# Mutating a minibinder against a Sporosarcina anti-sigma factor antagonist

The target is an anti-sigma factor antagonist from Sporosarcina.

Target sequence: MADIEILDNGILVATLRGELDNHKANRIRTQISASIFTGQVRAVIWNLEGLGFMDSAGIGLILGRMRDLAPTGGETLILNPSTTMEKIFNFSGLGPNIRHCTVDMAIGEIGGVLHEQ

Starting binder sequence: EKLTDKEFIILFDLYVESYKEGLMSEKIFKKVKKILKKNLPEFLEKNGGKFPDEYYKLMKKFINN

Modelled complex:
């Protein structure tokens, strides 16, 4: 399950709960990719609070959207992964993207960067 | 680094997907392969017969090559 919210400042917050099958992951991928490609979304926050487990489809979803953001230099934050998932994220090169904070704090971190133009 | 069985499976599946989709840098991809290769013998010993033969064949193909 995933809830997606796009804020007025171009930050997308994706809250992932429960298992993602390939159909759900593909639908979410398409929606987020379209929003990035049109310029509506310039940064993505993945809220994993309370999620104990994520399979490779979920991790691939995150990595693929980071690739989508790369041309604009868009930021990705991964919030509150479980210990197991944090270990896998570190092996996958995502360690620098991990934060242990609230969604509001993460929005503030990215918002500070986006406002400094 | 030592992996639990669950961690091994997640990382292996991601490794295969990353190969197909180009989701990891070459440096990260090689690091992941090395980790999987180090952990494969213990995984096979603990989990022999728990998964379809094709899955073990893929592990040997993608990790040992």

All structures and changes in binding described here are computed predictions, not measurements.

## Mutant 1

What do Lys6→Phe, Glu7→Asp and Ile35→Pro do to the starting binder?

Prediction: Binding is greatly diminished, and no reliable complex emerges. In the first helix, Lys6 lies against target Phe53, while Glu7 touches target Thr84 and Ile88 and forms a salt bridge with Lys87. Ile35, in the second helix, meets target Phe91. Aspartate may be too short for the bridge and proline may disrupt the helix, but the effects cannot be separated.

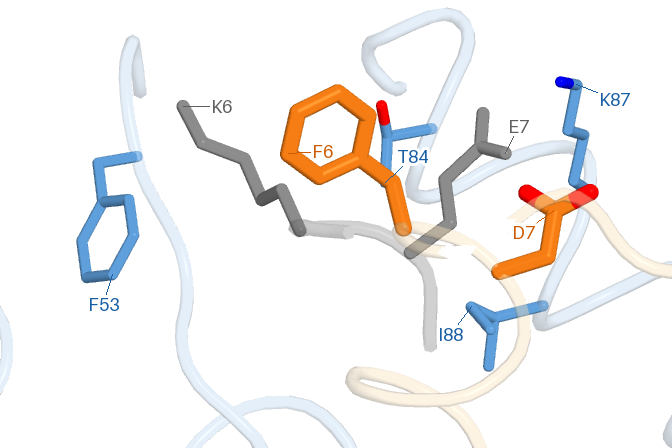
Glu7→Asp and Lys6→Phe with target Phe53, Thr84, Lys87 and Ile88; old side chains are gray, new ones orange and target residues blue. Throughout, dashed lines are the polar contacts of just the one model drawn; some don't hold up in repeat predictions, and the text doesn't count them.

## Mutant 2

How does Leu23→Met fare in the loop after the binder's first helix?

Prediction: It ranks worse than the starting design. Leucine rests on target Leu63. Methionine keeps that contact and reaches target Gly60, while binder Ile28 picks up target Gly93. Extra contacts do not ensure a better result; leucine's shape may simply fit here better than a flexible chain.

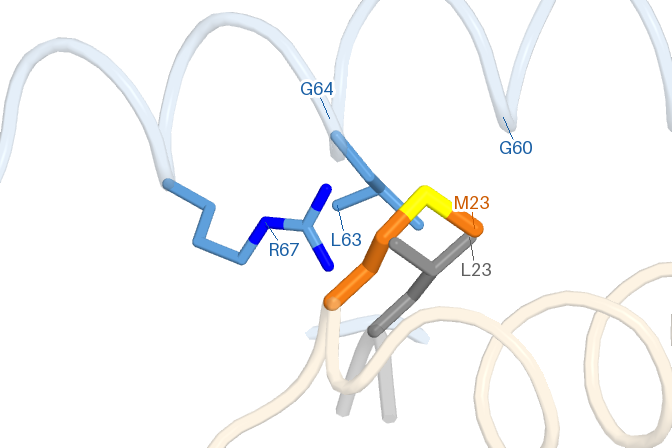
Leu23→Met beside target Gly60, Leu63, Gly64 and Arg67.

## Mutant 3

What follows from Glu7→Ala, Val32→Phe and Ile35→Val?

Prediction: The mutant ranks far worse, with no dependable binding geometry. Alanine cannot make Glu7's salt bridge to target Lys87. In the second helix, Val32 grazes target Phe91 and Ile35 sits against it, so enlarging one and shortening the other could also spoil the fit.

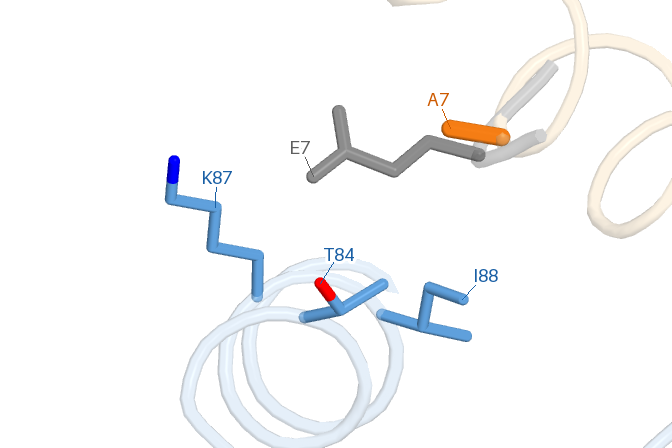
Glu7→Ala with target Thr84, Lys87 and Ile88.

## Mutant 4

What happens with Glu7→Asp, Ile10→Leu and Val32→Tyr?

Prediction: Together they sharply diminish binding, leaving the binder's placement uncertain. Ile10, in the first helix, contacts target Phe53 and Ile88, and leucine is equally hydrophobic but branches differently. The shorter acid facing target Lys87, or the bulky tyrosine near target Phe91, could just as well be responsible.

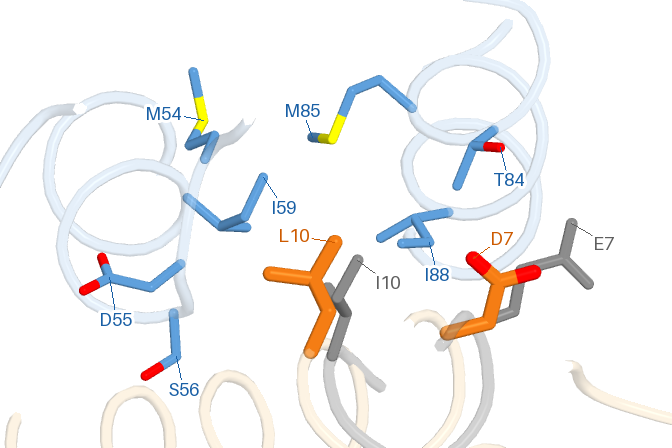
Ile10→Leu and Glu7→Asp among target residues including Ile59, Thr84 and Ile88.

## Mutant 5

What is the effect of Leu14→Phe in the binder's first helix?

Prediction: Binding diminishes. Both side chains contact the hydrophobic target residues Ile59 and Leu63, but in the mutant, binder Met24 loses touch with target Ser92. The larger, rigid ring may disturb the packing around it.

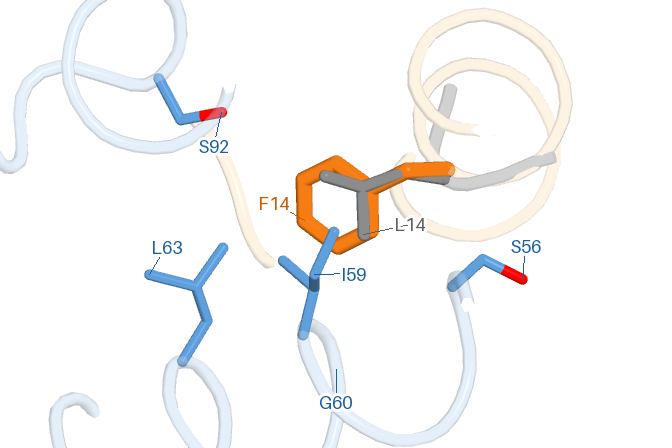
Leu14→Phe with target Ser56, Ile59, Gly60, Leu63 and Ser92.

## Mutant 6

How do Leu11→His, Gly22→Gln and Leu23→Gln compare with the best design so far?

Prediction: They rank far worse and yield no trustworthy complex. Leu11, in the first helix, lies against target Ile88 and Phe91, and Leu23 against target Leu63. Polar replacements probably suit these greasy surfaces poorly. Gly22 only brushes target Arg67, but the loop may need glycine's backbone freedom.

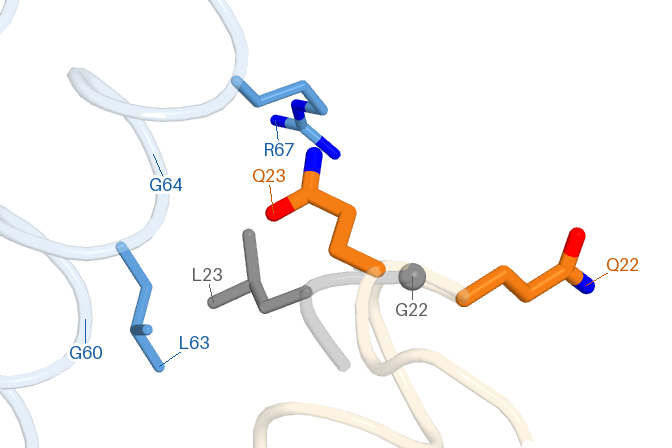
Leu23→Gln and Gly22→Gln, overlaid on the earlier design's pose, near target Gly60, Leu63, Gly64 and Arg67.

## Mutant 7

Where do Leu3→Ala, Leu23→Ala and Val32→Thr leave the binder?

Prediction: It ranks much worse, without a convincing position on the target. Leu3, in the opening loop, covers part of target Phe91, and Leu23 meets target Leu63. Alanine offers far less hydrophobic surface at both sites, while threonine adds a polar group near Phe91. Weaker packing is a plausible shared cause.

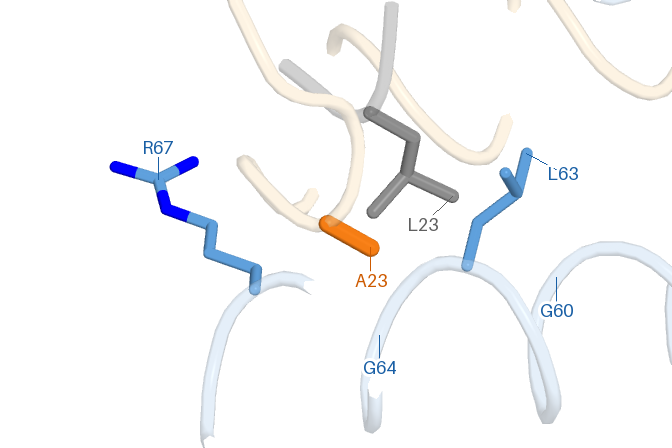
Leu23→Ala facing target Gly60, Leu63, Gly64 and Arg67.

## Mutant 8

What does Leu23→Ile do on its own?

Prediction: This mutation diminishes binding. Isoleucine still touches target Leu63, but neighboring binder Met24 loses its contact with target Ser92. Branching closer to the backbone may shift the loop. Taken with the methionine result, this suggests that shape matters here as well as hydrophobicity.

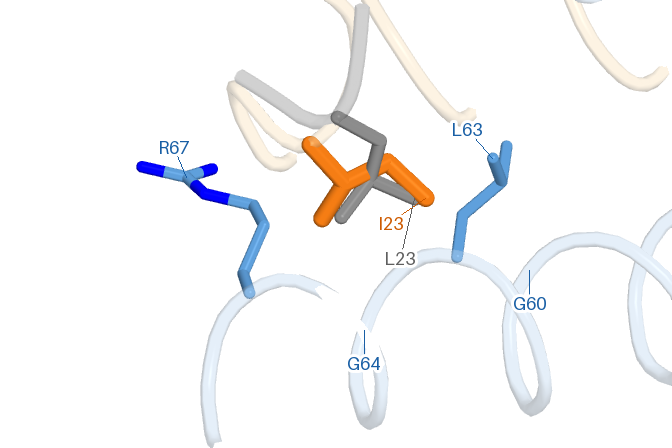
Leu23→Ile alongside target Gly60, Leu63, Gly64 and Arg67.

## Mutant 9

What comes of Ile10→Val, Leu14→His and Met24→Glu?

Prediction: A large drop in binding results, and the complex cannot be placed reliably. Valine has less reach toward target Phe53 and Ile88, and histidine brings polarity to target Ile59 and Leu63. Glutamate puts a charge in the loop where Met24 meets target Ser92. Any of these could contribute.

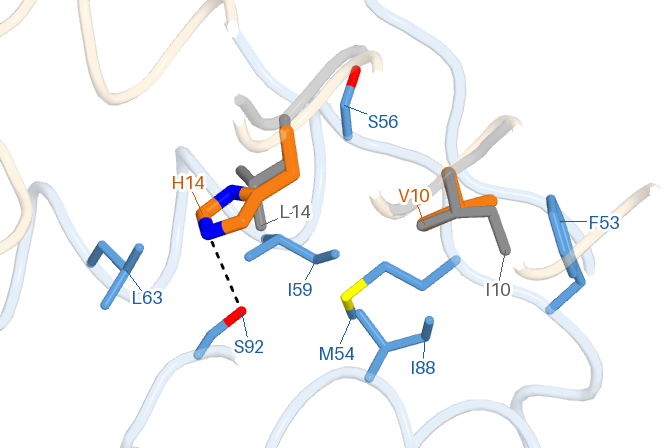
Ile10→Val and Leu14→His with target residues including Phe53, Ile59, Leu63 and Ile88.

## Mutant 10

How does the binder respond to Ile10→Gln, Leu11→Ser and Glu21→Asp?

Prediction: It ranks far worse, and its docking is unresolved. Ile10 and Leu11 together cover target Phe53, Ile88 and Phe91, so making both polar probably weakens that hydrophobic patch. Glu21, at the end of the first helix, has a backbone hydrogen bond with target Arg67, and aspartate's effect on it is unknown.

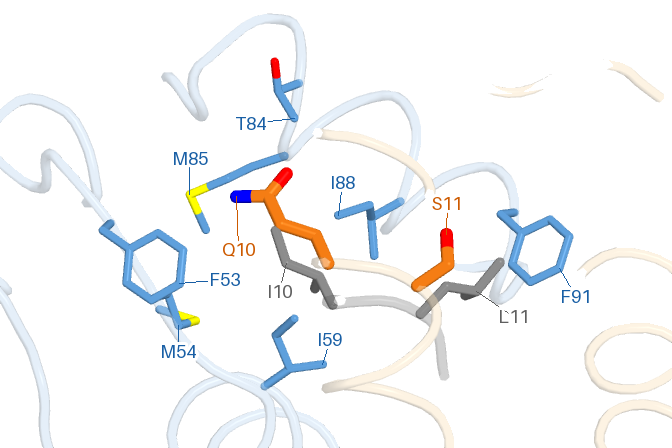
Ile10→Gln and Leu11→Ser with target residues including Phe53, Ile88 and Phe91.

## Mutant 11

What do Glu1→Asn, Lys6→Gln and Glu17→Arg bring?

Prediction: They boost binding, and all three are carried forward. Glu17, in the first helix, has no lasting target contact, whereas arginine hydrogen-bonds to the backbone of target Ser56 and rests against Ala57. Gln6 keeps the contact with target Phe53, and binder Ile28 gains target Gly93. Asn1 gives up Glu1's salt bridge to target Lys87 and only skims Phe91. Arginine's long reach and hydrogen-bond donors offer a likely explanation, though this mutation is not tested alone.

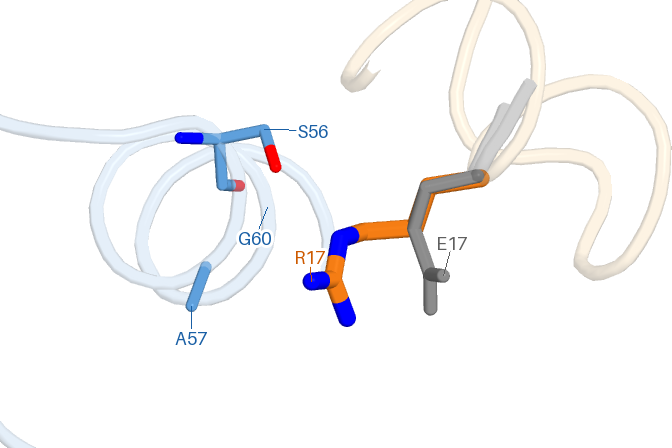
Glu17→Arg beside target Ser56, Ala57 and Gly60.

## Mutant 12

What happens when Ile10→Lys, Leu14→His and Leu23→Met are added?

Prediction: The mutant ranks far worse than the best design so far and has no credible bound arrangement. Lysine brings a charge to target Phe53 and Ile88, and histidine a polar ring to target Ile59, both probably poor matches. Methionine, facing target Leu63, already ranks worse on its own in the starting design.

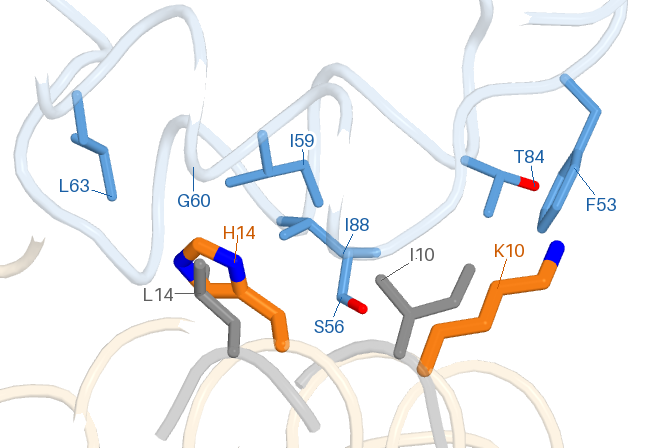
Ile10→Lys and Leu14→His among target residues including Phe53, Ile59, Leu63 and Ile88.

## Mutant 13

What is the effect of Ile63→Leu in the binder's third helix?

Prediction: It ranks better and joins the best design so far. Neither side chain makes a persistent target contact, so the interface does not explain the gain. Leucine generally favors helices more than isoleucine does, which might steady the binder's fold.

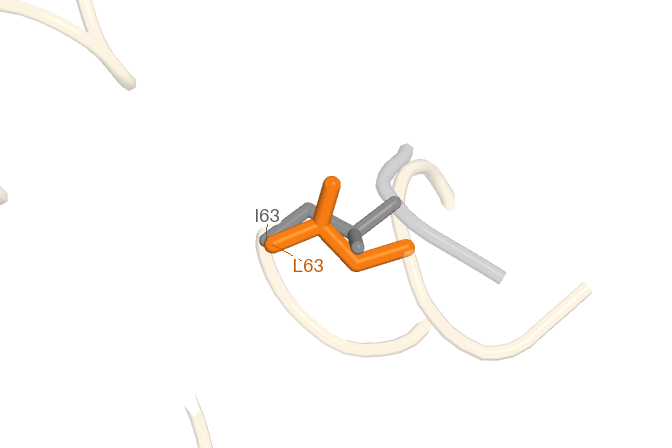
Binder Ile63→Leu, with no target residue near enough to be drawn.

## Mutant 14

How do Asn1→Asp, Ile28→Thr and Phe51→Leu fare?

Prediction: The combination diminishes binding. Asp1 sits more closely against target Phe91, and Thr28, in the second helix, retains isoleucine's contact with target Ser92. Loop position 51 stays clear of the target. Binder Arg17, however, loses its packing against target Ser56. That loss, threonine's polarity or a change within the binder's fold could be responsible.

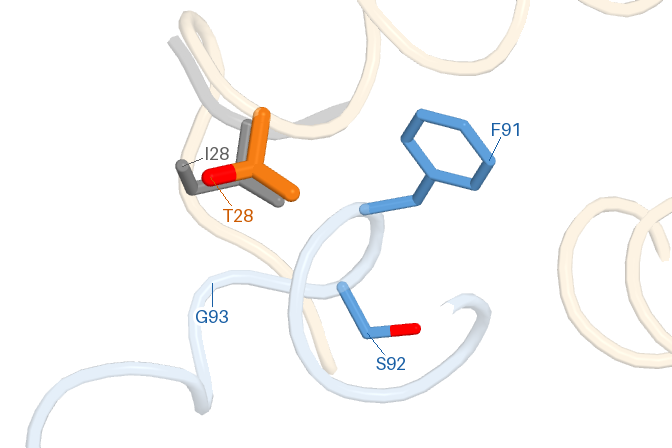
Ile28→Thr with target Phe91, Ser92 and Gly93.

## Mutant 15

What results from Leu11→Pro, Arg17→Met and Ile35→Val?

Prediction: Binding is severely diminished, with no well-defined complex. Proline probably distorts the first helix where Leu11 meets target Ile88 and Phe91. Methionine cannot reproduce arginine's hydrogen bond to the target Ser56 backbone, and valine has less reach toward Phe91.

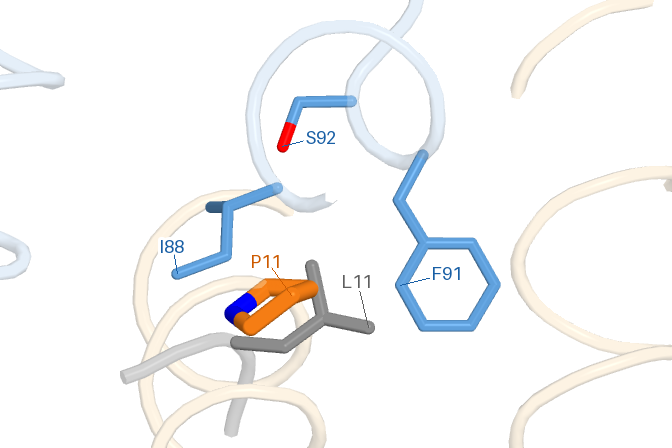
Leu11→Pro near target Ile88, Phe91 and Ser92.

## Mutant 16

What does Lys38→Gly do in the binder's second helix?

Prediction: The ranking is essentially unchanged, and the mutation is not kept. Neither residue engages the target consistently. Glycine tends to loosen helices, but no clear cost appears here.

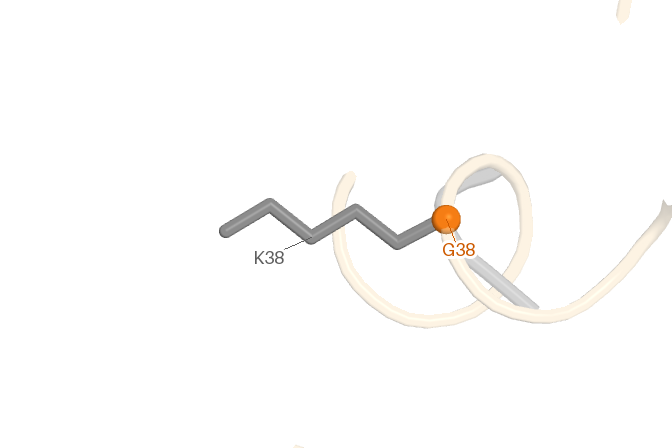
Lys38→Gly, with no target residue close enough to show.

## Mutant 17

How do Ser18→Ala, Phe29→Met and Lys30→Arg compare with the best design so far?

Prediction: They boost binding and are all kept. Position 18 lies in the first helix and the others in the second, and none has a sustained target contact before or after. Elsewhere, binder Arg17 gains a hydrogen bond to target Asn22 and Leu23 reaches target Gly60, while Leu14 loses contact with target Leu63. The mutations may subtly reposition the binding face, but none can be credited individually.

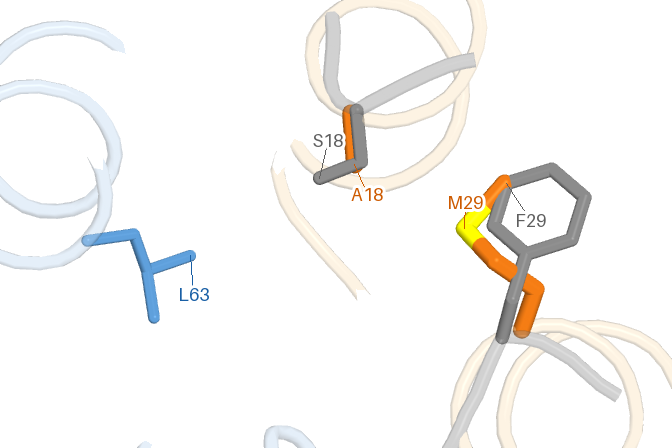
Ser18→Ala and Phe29→Met with target Leu63.

## What this target wants from a binder

Mutant 17 is the best design overall and ranks far better than the start, with a confidently predicted interface. It carries Glu1→Asn, Lys6→Gln, Glu17→Arg, Ser18→Ala, Phe29→Met, Lys30→Arg and Ile63→Leu.

Final binder sequence: NKLTDQEFIILFDLYVRAYKEGLMSEKIMRKVKKILKKNLPEFLEKNGGKFPDEYYKLMKKFLNN

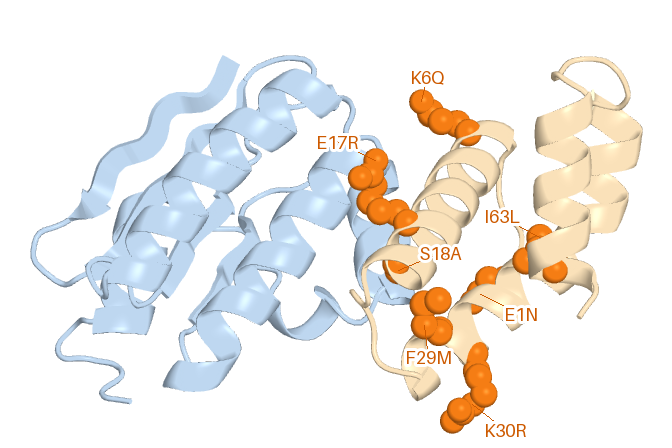
The final complex, with the target pale blue, the binder pale orange and side chains that differ from the start as orange spheres.

The predictions favor a hydrophobic binding face. Binder Ile10 and Leu11 cover target Phe53, Ile88 and Phe91, with Leu3 and Ile35 also on Phe91. Binder Leu14 meets target Ser56 and Ile59, Leu23 meets Gly60 and Leu63, and Met24 and Ile28 lie against Ser92. Leucine is preferred to phenylalanine at position 14, and to methionine or isoleucine at position 23.

Around this face, the favored design has long polar side chains. Binder Glu7 forms a salt bridge with target Lys87, and Arg17 hydrogen-bonds to target Asn22 and the Ser56 backbone. Backbone hydrogen bonds also link binder Lys2 to target Lys87, and binder Glu21 and Gly22 to target Arg67. Positions away from the interface can help too, as binder Leu63 suggests.

The predictions disfavor polar or smaller residues on the hydrophobic face, a shorter side chain at position 7, aromatic rings at position 32 and proline in the contacting helices. Because these appear only in combined mutants, they are cautions about combinations, and each mutation's own cost remains uncertain.